# Designing a minibinder against a Mesorhizobium DUF3768 domain-containing protein

Target sequence: MTCLTERVGRQSAADRTARIRTLNDQLRQTGTGGRMVMTAGVAALPAQELGAILLAIANFDAFDEDNDPWGQHDCALLHVGDRQLFFKIDYYDRALLNLSPDASDPAVTIRVMTVMLPEEY

Starting binder, 64 residues: MKKLKNVEVVIYNKDGNLILVLSPASHEKELSEDGKYIRVKKKDSDEWKEFYREDGYRIVIVEV

This is the structural model for those sequences.
Amino acid sequence: MTCLTERVGRQSAADRTARIRTLNDQLRQTGTGGRMVMTAGVAALPAQELGAILLAIANFDAFDEDNDPWGQHDCALLHVGDRQLFFKIDYYDRALLNLSPDASDPAVTIRVMTVMLPEEY
Amino acid sequence: MKKLKNVEVVIYNKDGNLILVLSPASHEKELSEDGKYIRVKKKDSDEWKEFYREDGYRIVIVEV
């Protein structure tokens, strides 16, 4: 039997995860609530392809426990035509110097989504 | 377990697809002594996740 303190702790962690996921989805789907950055390899692609990439990222929904083990929707690989793309969302403090003290709180977080080619890894 | 510092860890699944990029700023990583698996967590989470080479994961460790 889970004691009340442990049950509240688990629900609070789950609520925090859901909050982070919602904020990440908002940035990915609408471009609001954070910054979107492209690597040099992505930025060099033709404008029509870039538009298709951003649309595909906004519509991406194939998260699972394999590619999203913490449930935050903060990175994924996707295909746009014959091209693979990878996006990653990072959480910085407001000075952009360190990790955000609380990724679930936009008041203390600058959320940055980077779109990159997998071969850049 | 050996704690990995100042590395980026890249994980590919059994199909060869990139699934995770784990930076030193946001993730803690510990490699098993025999190198057969890695466990990782976000620094703001208590939940460790394990990835075993025998399950088909490819684990790439890059010094930064």
């Amino acid at each position: 039997m889970t004691c009340l303190t442990e049950r509240v702790g688990r629900q609070s962690a789950a609520d925090r995860t859901a909050r982070i996921r919602t904020l990440n989805d908002q940035l990915r789907q609408t471009g609001t609530g954070g910054r979107m950055v492209m690597t040099a390899g992505v930025a060099a692609l033709p404008a029509q392809e870039l538009g298709a990439i951003l649309l595909a990222i906004a519509n991406f929904d194939a998260f699972d426990e394999d590619n999203d083990p913490w449930g935050q929707h903060d990175c994924a690989l996707l295909h746009v035509g014959d091209r693979q793309l990878f996006f990653k969302i990072d959480y910085y403090d407001r000075a952009l110097l360190n990790l955000s003290p609380d990724a679930s709180d936009p008041a203390v977080t600058i959320r940055v989504m980077t779109v990159m080619l997998p071969e850049e890894y | 377990m050996k704690k990995l510092k100042n590395v980026e860890v890249v994980i590919y699944n059994k199909d060869g697809n990139l699934i995770l990029v784990l930076s030193p700023a946001s993730h803690e990583k510990e490699l098993s002594e025999d190198g057969k698996y890695i466990r990782v967590k976000k620094k703001d989470s208590d939940e460790w996740k394990e990835f075993y080479r025998e399950d088909g994961y490819r684990i790439v460790i890059v010094e930064v």

In the starting model, the binder's second strand runs across target Asp66, Asn67, Pro69, Trp70, Phe86, Lys88 and Tyr121. Side chains from binder strands 3 to 5 gather around the target loop bearing Trp70, while binder loops reach target Arg16, Leu77, Leu99 and Pro118.

All structures and outcomes here are computed, so statements about binding reflect predicted interface quality, with no experiment behind them. Each candidate is made from the current lead, the best design so far, and compared with it. Every change is in the binder.

## 1. Position 22

What does p.Leu22Phe do in strand 2, where leucine rests against target Trp70?

Predicted affinity is about the same, and the starting design remains the current lead. The candidate cannot be placed reliably on the target, so whether the two aromatic rings would meet is unknown.

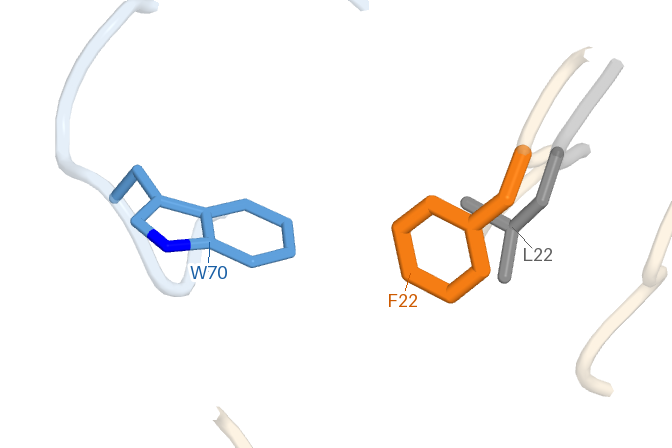
The p.Leu22Phe change beside target Trp70, with the old side chain gray, the new one orange and the target blue. Dashes in these pictures mark polar contacts in a single prediction; a bond that most other predictions lack is treated as absent in the text.

## 2. Position 26

Binder Ser26 lies in a loop and grazes target Leu99. How does p.Ser26Gly fare?

The change is computed to be neutral and is not kept. Glycine stays in marginal contact with Leu99, suggesting that the serine side chain adds little.

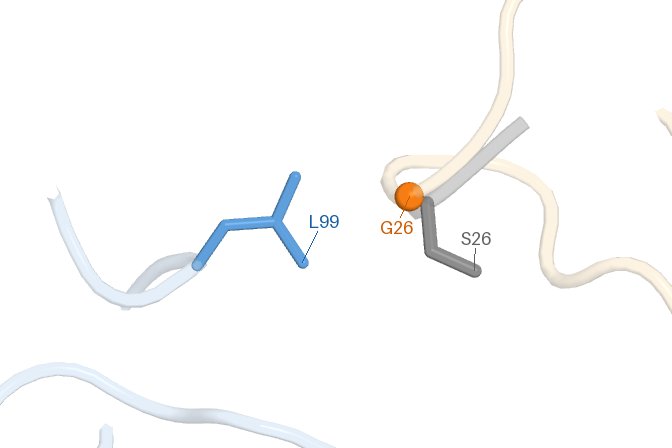
The p.Ser26Gly change near target Leu99.

## 3. Position 44

Binder loop residue Asp44 lies against target Arg16, forming a salt bridge and a backbone hydrogen bond. What comes of lengthening it with p.Asp44Glu?

Predicted affinity holds level, and aspartate stays. Glutamate only brushes target Arg16, Gln72 and Tyr91, so the close pairing with Arg16 appears dispensable.

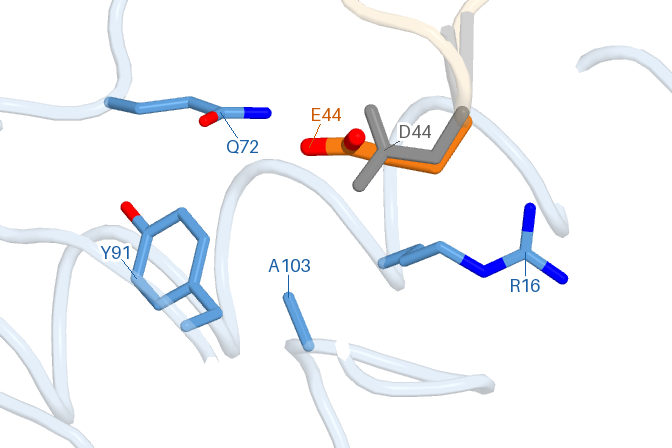
The p.Asp44Glu change with target Arg16, Gln72, Tyr91 and Ala103.

## 4. Positions 20, 26 and 40

Binder Leu20 sits against target Pro69, Ser26 skims target Leu99, and Val40 in strand 4 meets target Trp70. What follows from p.Leu20Ile/p.Ser26Phe/p.Val40Glu?

Predicted affinity falls, and the set is dropped. No dependable bound arrangement emerges. Putting a charge in place of the nonpolar contact with Trp70 may be costly, but the three effects cannot be separated.

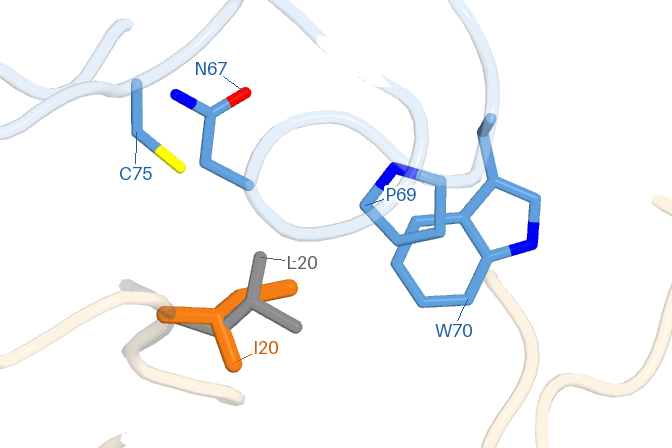
The p.Leu20Ile change, overlaid on the current lead's pose, with target Asn67, Pro69, Trp70 and Cys75.

## 5. Positions 20, 40 and 45

How does p.Leu20Val/p.Val40Glu/p.Ser45Ala compare? It alters the same partners of target Pro69 and Trp70, plus a loop serine at the edge of Trp70.

This candidate is a poorer predicted binder and is set aside. Its placement is uncertain. Sharing Glu40 with the previous candidate casts suspicion on that residue, although both also give up binder Leu20.

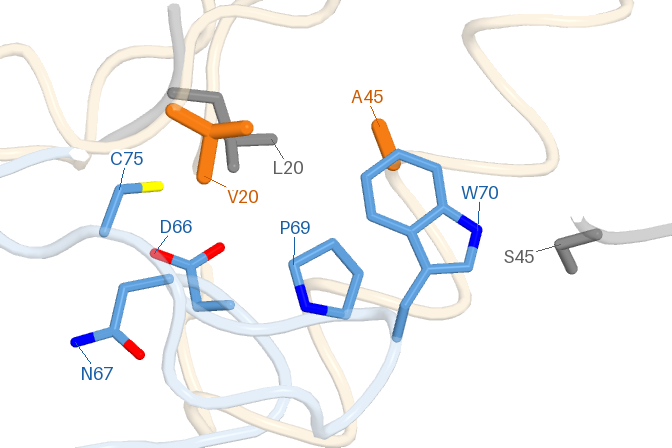
The p.Leu20Val and p.Ser45Ala changes, overlaid on the current lead's pose, with target Asp66, Asn67, Pro69, Trp70 and Cys75.

## 6. Positions 19, 25 and 42

Binder Ile19 contacts target Asp66 and Asn67, and Ala25 grazes target Leu99. Binder Lys42 lies along target Trp70 and Gln72, hydrogen bonding to Gln72 and pairing with Asp74. What does p.Ile19Glu/p.Ala25Arg/p.Lys42Gly do?

It is expected to reduce affinity and is not adopted. The model settles on no reliable complex. Removing the lysine's salt bridge and placing an acid near target Asp66 are both plausible causes.

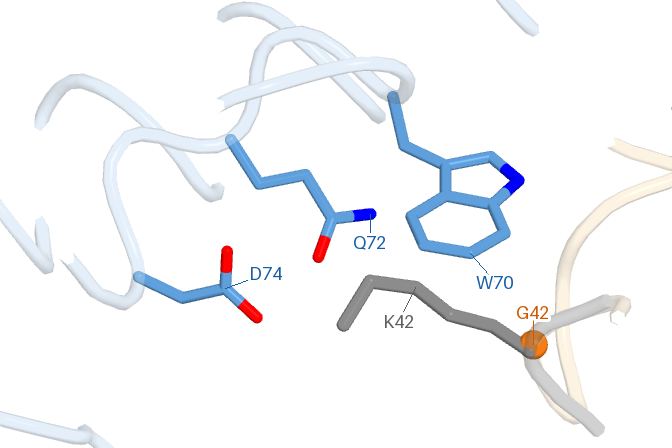
The p.Lys42Gly change, overlaid on the current lead's pose, with target Trp70, Gln72 and Asp74.

## 7. Position 51

Binder Phe51, in strand 5, makes only glancing contact with target Pro69. Does p.Phe51Asn matter?

It brings a predicted loss, so phenylalanine stays. The bound geometry is unresolved, and so faint a contact hardly explains the result. The ring may help support the binder's own fold.

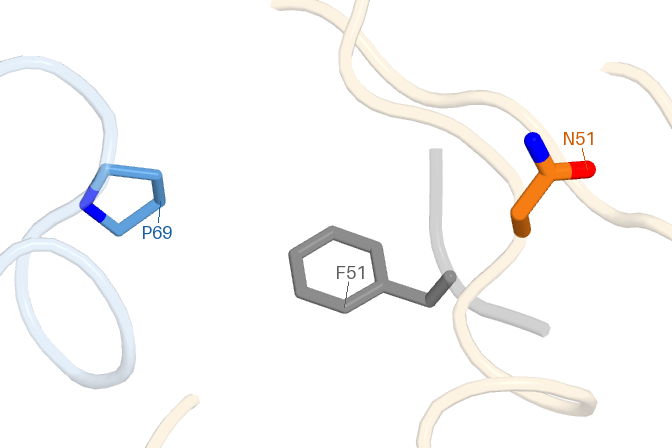
The p.Phe51Asn change, overlaid on the current lead's pose, near target Pro69.

## 8. Position 45

What happens when p.Ser45Phe replaces the loop serine that just reaches target Trp70?

The change is computed to be unfavorable and is discarded. There is no trustworthy complex to inspect, but a bulky ring might disturb this loop or crowd its neighbors around Trp70.

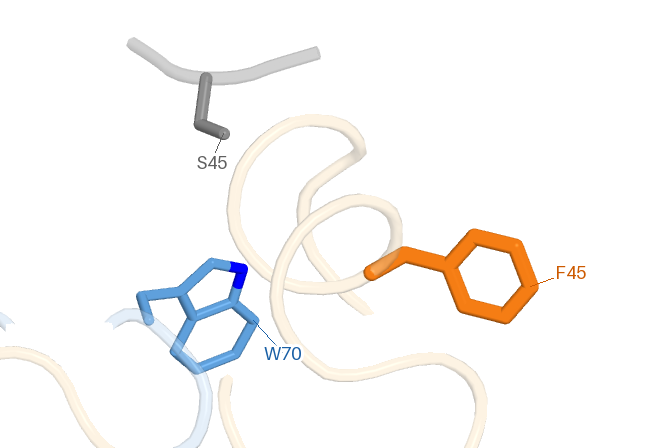
The p.Ser45Phe change, overlaid on the current lead's pose, beside target Trp70.

## 9. Position 23

Binder Ser23, in the loop just after strand 2, has no consistent target partner. What is the effect of p.Ser23Asp?

Predicted affinity rises sharply, and this candidate becomes the current lead. Asp23 forms a salt bridge with target Lys88. It also lies near the like charge of target Asp90, but the attraction apparently outweighs that repulsion.

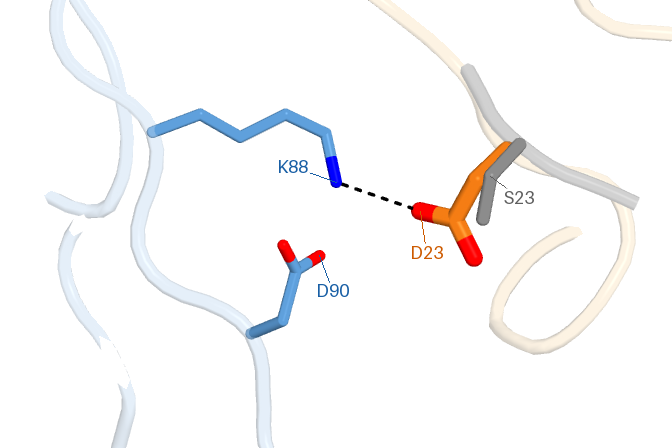
The p.Ser23Asp change with target Lys88 and Asp90.

## 10. Positions 25, 44 and 49

Binder Ala25 skims target Leu99, and Asp44 pairs with target Arg16. In strand 5, binder Lys49 lies against target Pro69 and Trp70 and hydrogen bonds to the Pro69 backbone. How does p.Ala25Val/p.Asp44Pro/p.Lys49Arg fare?

The result is a predicted loss, and the current lead stands. Val25 meets target Leu99, Pro44 meets target Arg16 and Ile20, and Arg49 keeps the lysine's contacts while adding a salt bridge to target Glu65.

Further contacts appear elsewhere, but binder Ile19, Leu22 and Asp23 lose their respective links to target Asp66, Trp70 and Lys88. Losing the Asp23 salt bridge may outweigh the additions, though no single change can be blamed.

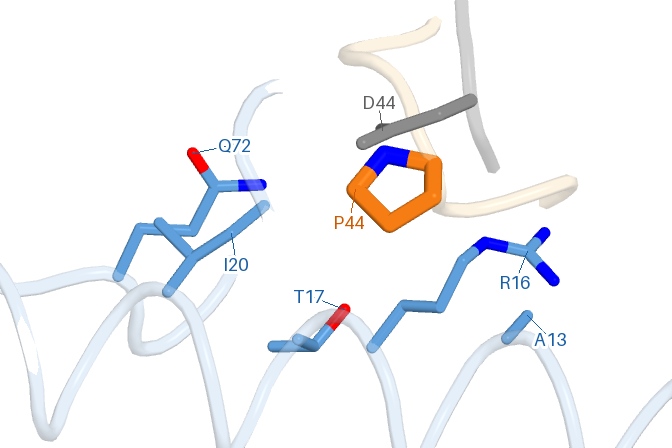
The p.Asp44Pro change, with the old binder overlaid on the new pose, near target Ala13, Arg16, Thr17, Ile20 and Gln72.

## 11. Position 21

Binder Val21, in strand 2, nestles among target Phe86, Lys88 and Tyr121. What does one more carbon, through p.Val21Ile, do?

It is expected to enhance affinity and joins the current lead. Isoleucine touches the same residues. It probably fills the space between the rings and the lysine's hydrocarbon stem more fully, while keeping the branched shape that suits a strand.

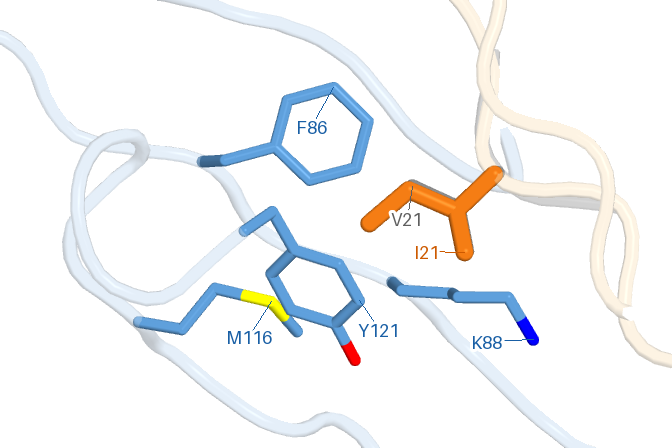
The p.Val21Ile change among target Phe86, Lys88, Met116 and Tyr121.

## 12. Position 17

Binder loop residue Asn17 touches target Leu77 and hydrogen bonds to target Gln84. Does p.Asn17Asp make a difference?

Predicted affinity is essentially unchanged, and the candidate is not taken forward. The similarly sized aspartate retains the Leu77 contact without the hydrogen bond, which suggests that the bond counts for little here.

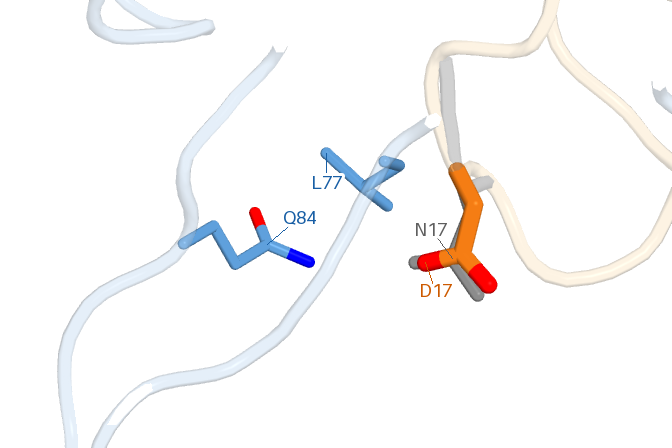
The p.Asn17Asp change with target Leu77 and Gln84.

## 13. Position 49

What follows when p.Lys49Gln replaces the lysine that rests on target Pro69 and Trp70 and bonds to the Pro69 backbone?

Predicted affinity falls steeply, so lysine is retained. The candidate has no well-defined position on the target. Shorter and uncharged, glutamine probably cannot both cover this loop and reach its backbone.

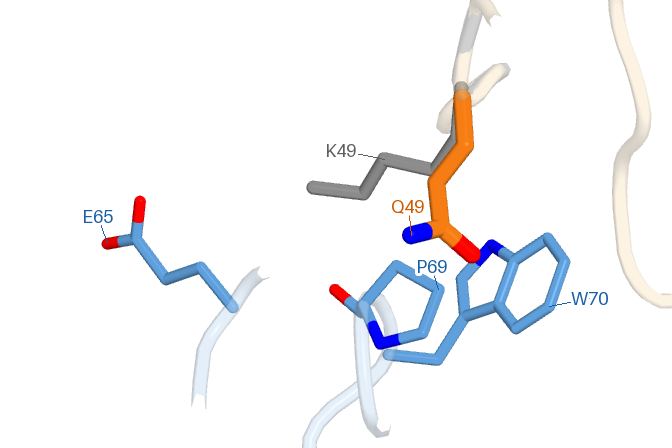
The p.Lys49Gln change, overlaid on the current lead's pose, with target Glu65, Pro69 and Trp70.

## 14. Position 25

Binder loop residue Ala25 scarcely reaches target Leu99. How does p.Ala25Met turn out?

It is computed to be favorable and is carried forward. Met25 settles against target Tyr92, Asn98 and Leu99. Its long, flexible, nonpolar side chain likely buries surface beyond alanine's reach.

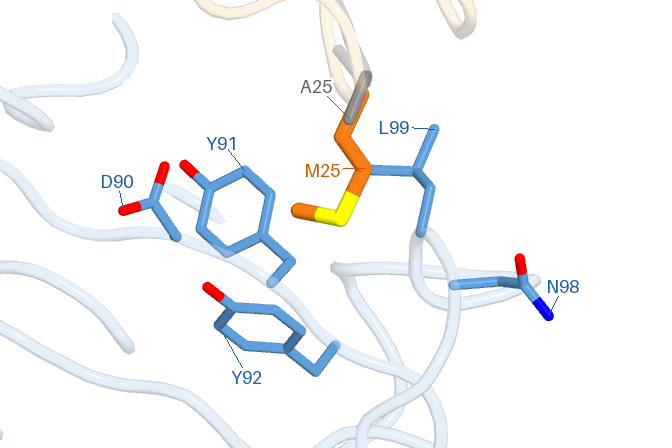
The p.Ala25Met change with target Asp90, Tyr91, Tyr92, Asn98 and Leu99.

## 15. Position 20

Binder Leu20 leans on target Pro69 from strand 2. What comes of p.Leu20His?

There is no clear predicted gain or loss, and leucine stays. His20 contacts target Asn67 and Pro69 and hydrogen bonds to the Asp66 backbone, while binder Asp44 gains a bond to target Gln72. However, binder Ile19 leaves target Asp66 and Asn67, and binder Leu22 leaves target Trp70. The effects seem to cancel.

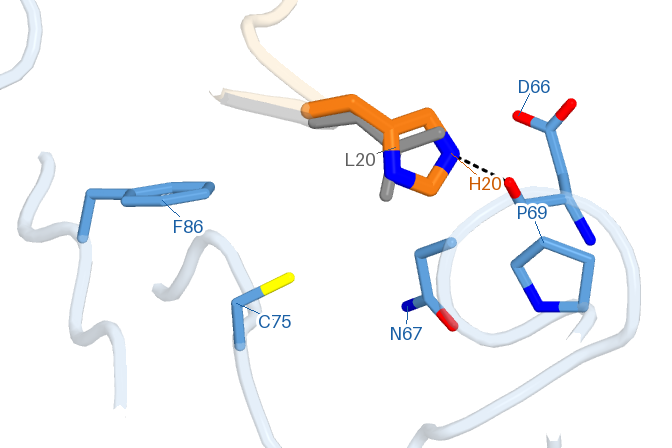
The p.Leu20His change with target Asp66, Asn67, Pro69, Cys75 and Phe86.

## 16. Positions 23, 27 and 42

Binder Asp23 pairs with target Lys88, and His27 in strand 3 brushes target Trp70. Binder Lys42 contacts target Trp70 and Gln72 and pairs with Asp74. What does p.Asp23Ser/p.His27Ser/p.Lys42Tyr do?

This is a far poorer predicted binder, and it is dropped. Neither serine holds a lasting target contact. Tyr42 keeps the lysine's neighbors but trades the Asp74 salt bridge for a hydrogen bond, and other contacts shift across the interface. Removing both charge pairs is a likely cause, consistent with the earlier predicted gain from Asp23 alone.

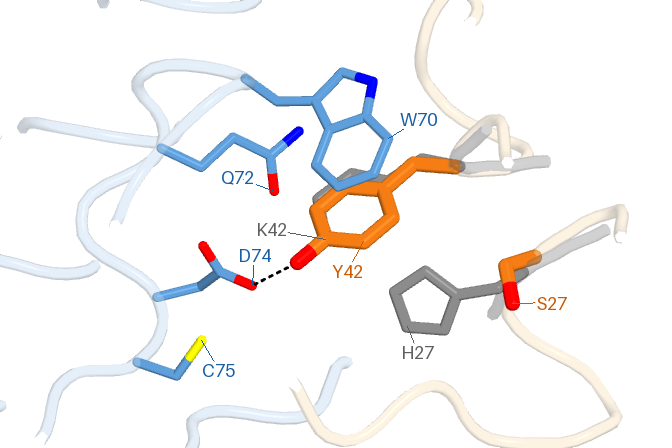
The p.Lys42Tyr and p.His27Ser changes with target Trp70, Gln72, Asp74 and Cys75.

## 17. Positions 17, 19 and 42

Binder Asn17 touches target Leu77, Ile19 meets target Asp66 and Asn67, and Lys42 engages target Trp70, Gln72 and Asp74. How does p.Asn17Asp/p.Ile19Leu/p.Lys42Arg compare?

It yields a predicted gain, and all three changes enter the current lead. Each position keeps its partners, while Asp17 adds a hydrogen bond to target Gln84 and Arg42 adds one to target Gln72. Arginine's broad charged tip may serve Gln72 and Asp74 together. Asp17 alone made no predicted difference earlier, but the credit here belongs to the set.

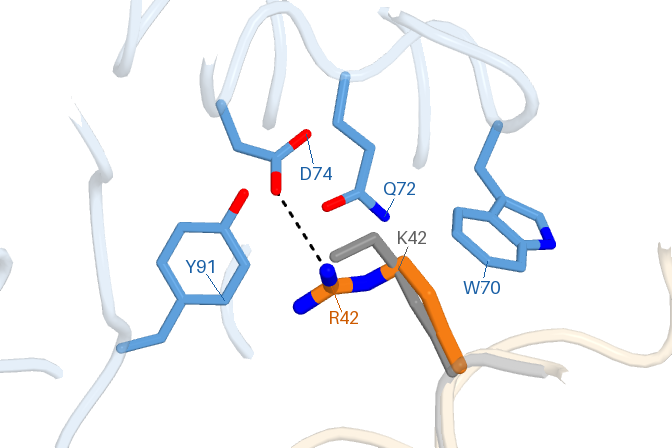
The p.Lys42Arg change with target Trp70, Gln72, Asp74 and Tyr91.

## 18. Position 62

Binder Val62, in strand 6, makes no regular contact with the target. What is the effect of p.Val62Lys?

Predicted affinity falls, and valine is kept. Lys62 merely grazes target Tyr121, so the contacts offer little explanation. Valine may simply support the strand better.

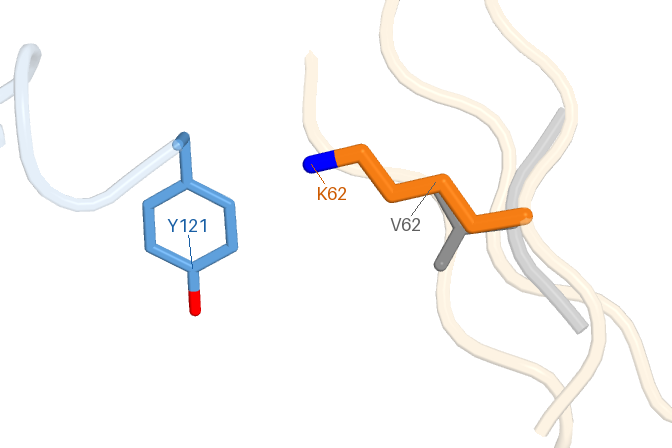
The p.Val62Lys change near target Tyr121.

## 19. Position 42

Binder Arg42, in strand 4, lies against target Trp70 and Gln72, bonding to Gln72 and pairing with Asp74. What happens with p.Arg42Phe?

The change is computed to be strongly unfavorable, and arginine stays. No reliable binding geometry is found. Phenylalanine can supply neither the salt bridge nor the side-chain hydrogen bond, which probably accounts for the predicted loss.

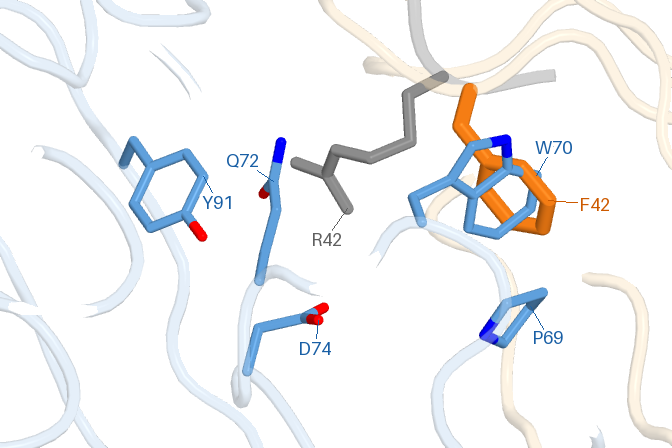
The p.Arg42Phe change, overlaid on the current lead's pose, with target Pro69, Trp70, Gln72, Asp74 and Tyr91.

## The final design

Candidate 17 is the best overall, carrying p.Asn17Asp/p.Ile19Leu/p.Val21Ile/p.Ser23Asp/p.Ala25Met/p.Lys42Arg. It is a far better predicted binder than the start, and its interface is modelled with confidence.

Final sequence: MKKLKNVEVVIYNKDGDLLLILDPMSHEKELSEDGKYIRVKRKDSDEWKEFYREDGYRIVIVEV

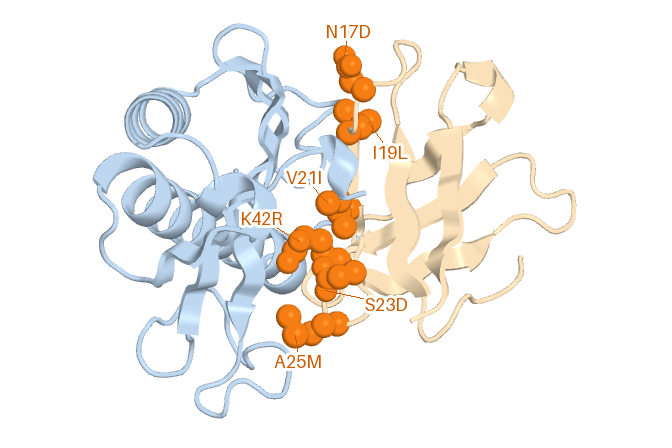
The final complex, with the target pale blue, the binder pale orange and side chains that differ from the start as orange spheres.

## What this target wants from a binder

The predictions favor a nonpolar stretch at binder positions 18 to 22, with isoleucine at 21 against target Phe86, Lys88 and Tyr121. Just beyond it, they favor aspartate at 23 to pair with target Lys88 and methionine at 25 to reach target Tyr92, Asn98 and Leu99. Single changes support all three choices.

Around target Pro69 and Trp70, they favor long, positive side chains: arginine or lysine at binder position 42, facing target Asp74, and lysine at 49, reaching the target backbone. Nonpolar binder Val40 also seems worth keeping, though that evidence comes only from combined changes. Binder positions 17, 20, 26 and 44 each tolerate at least one alternative.

The predictions argue against removing the binder's charges at 23, 42 or 49, or placing a bulky ring at 45. They also favor keeping binder Phe51 and Val62, despite how little these touch the target. Extra contacts are not necessarily expected to enhance affinity when they displace those already made in and around strand 2.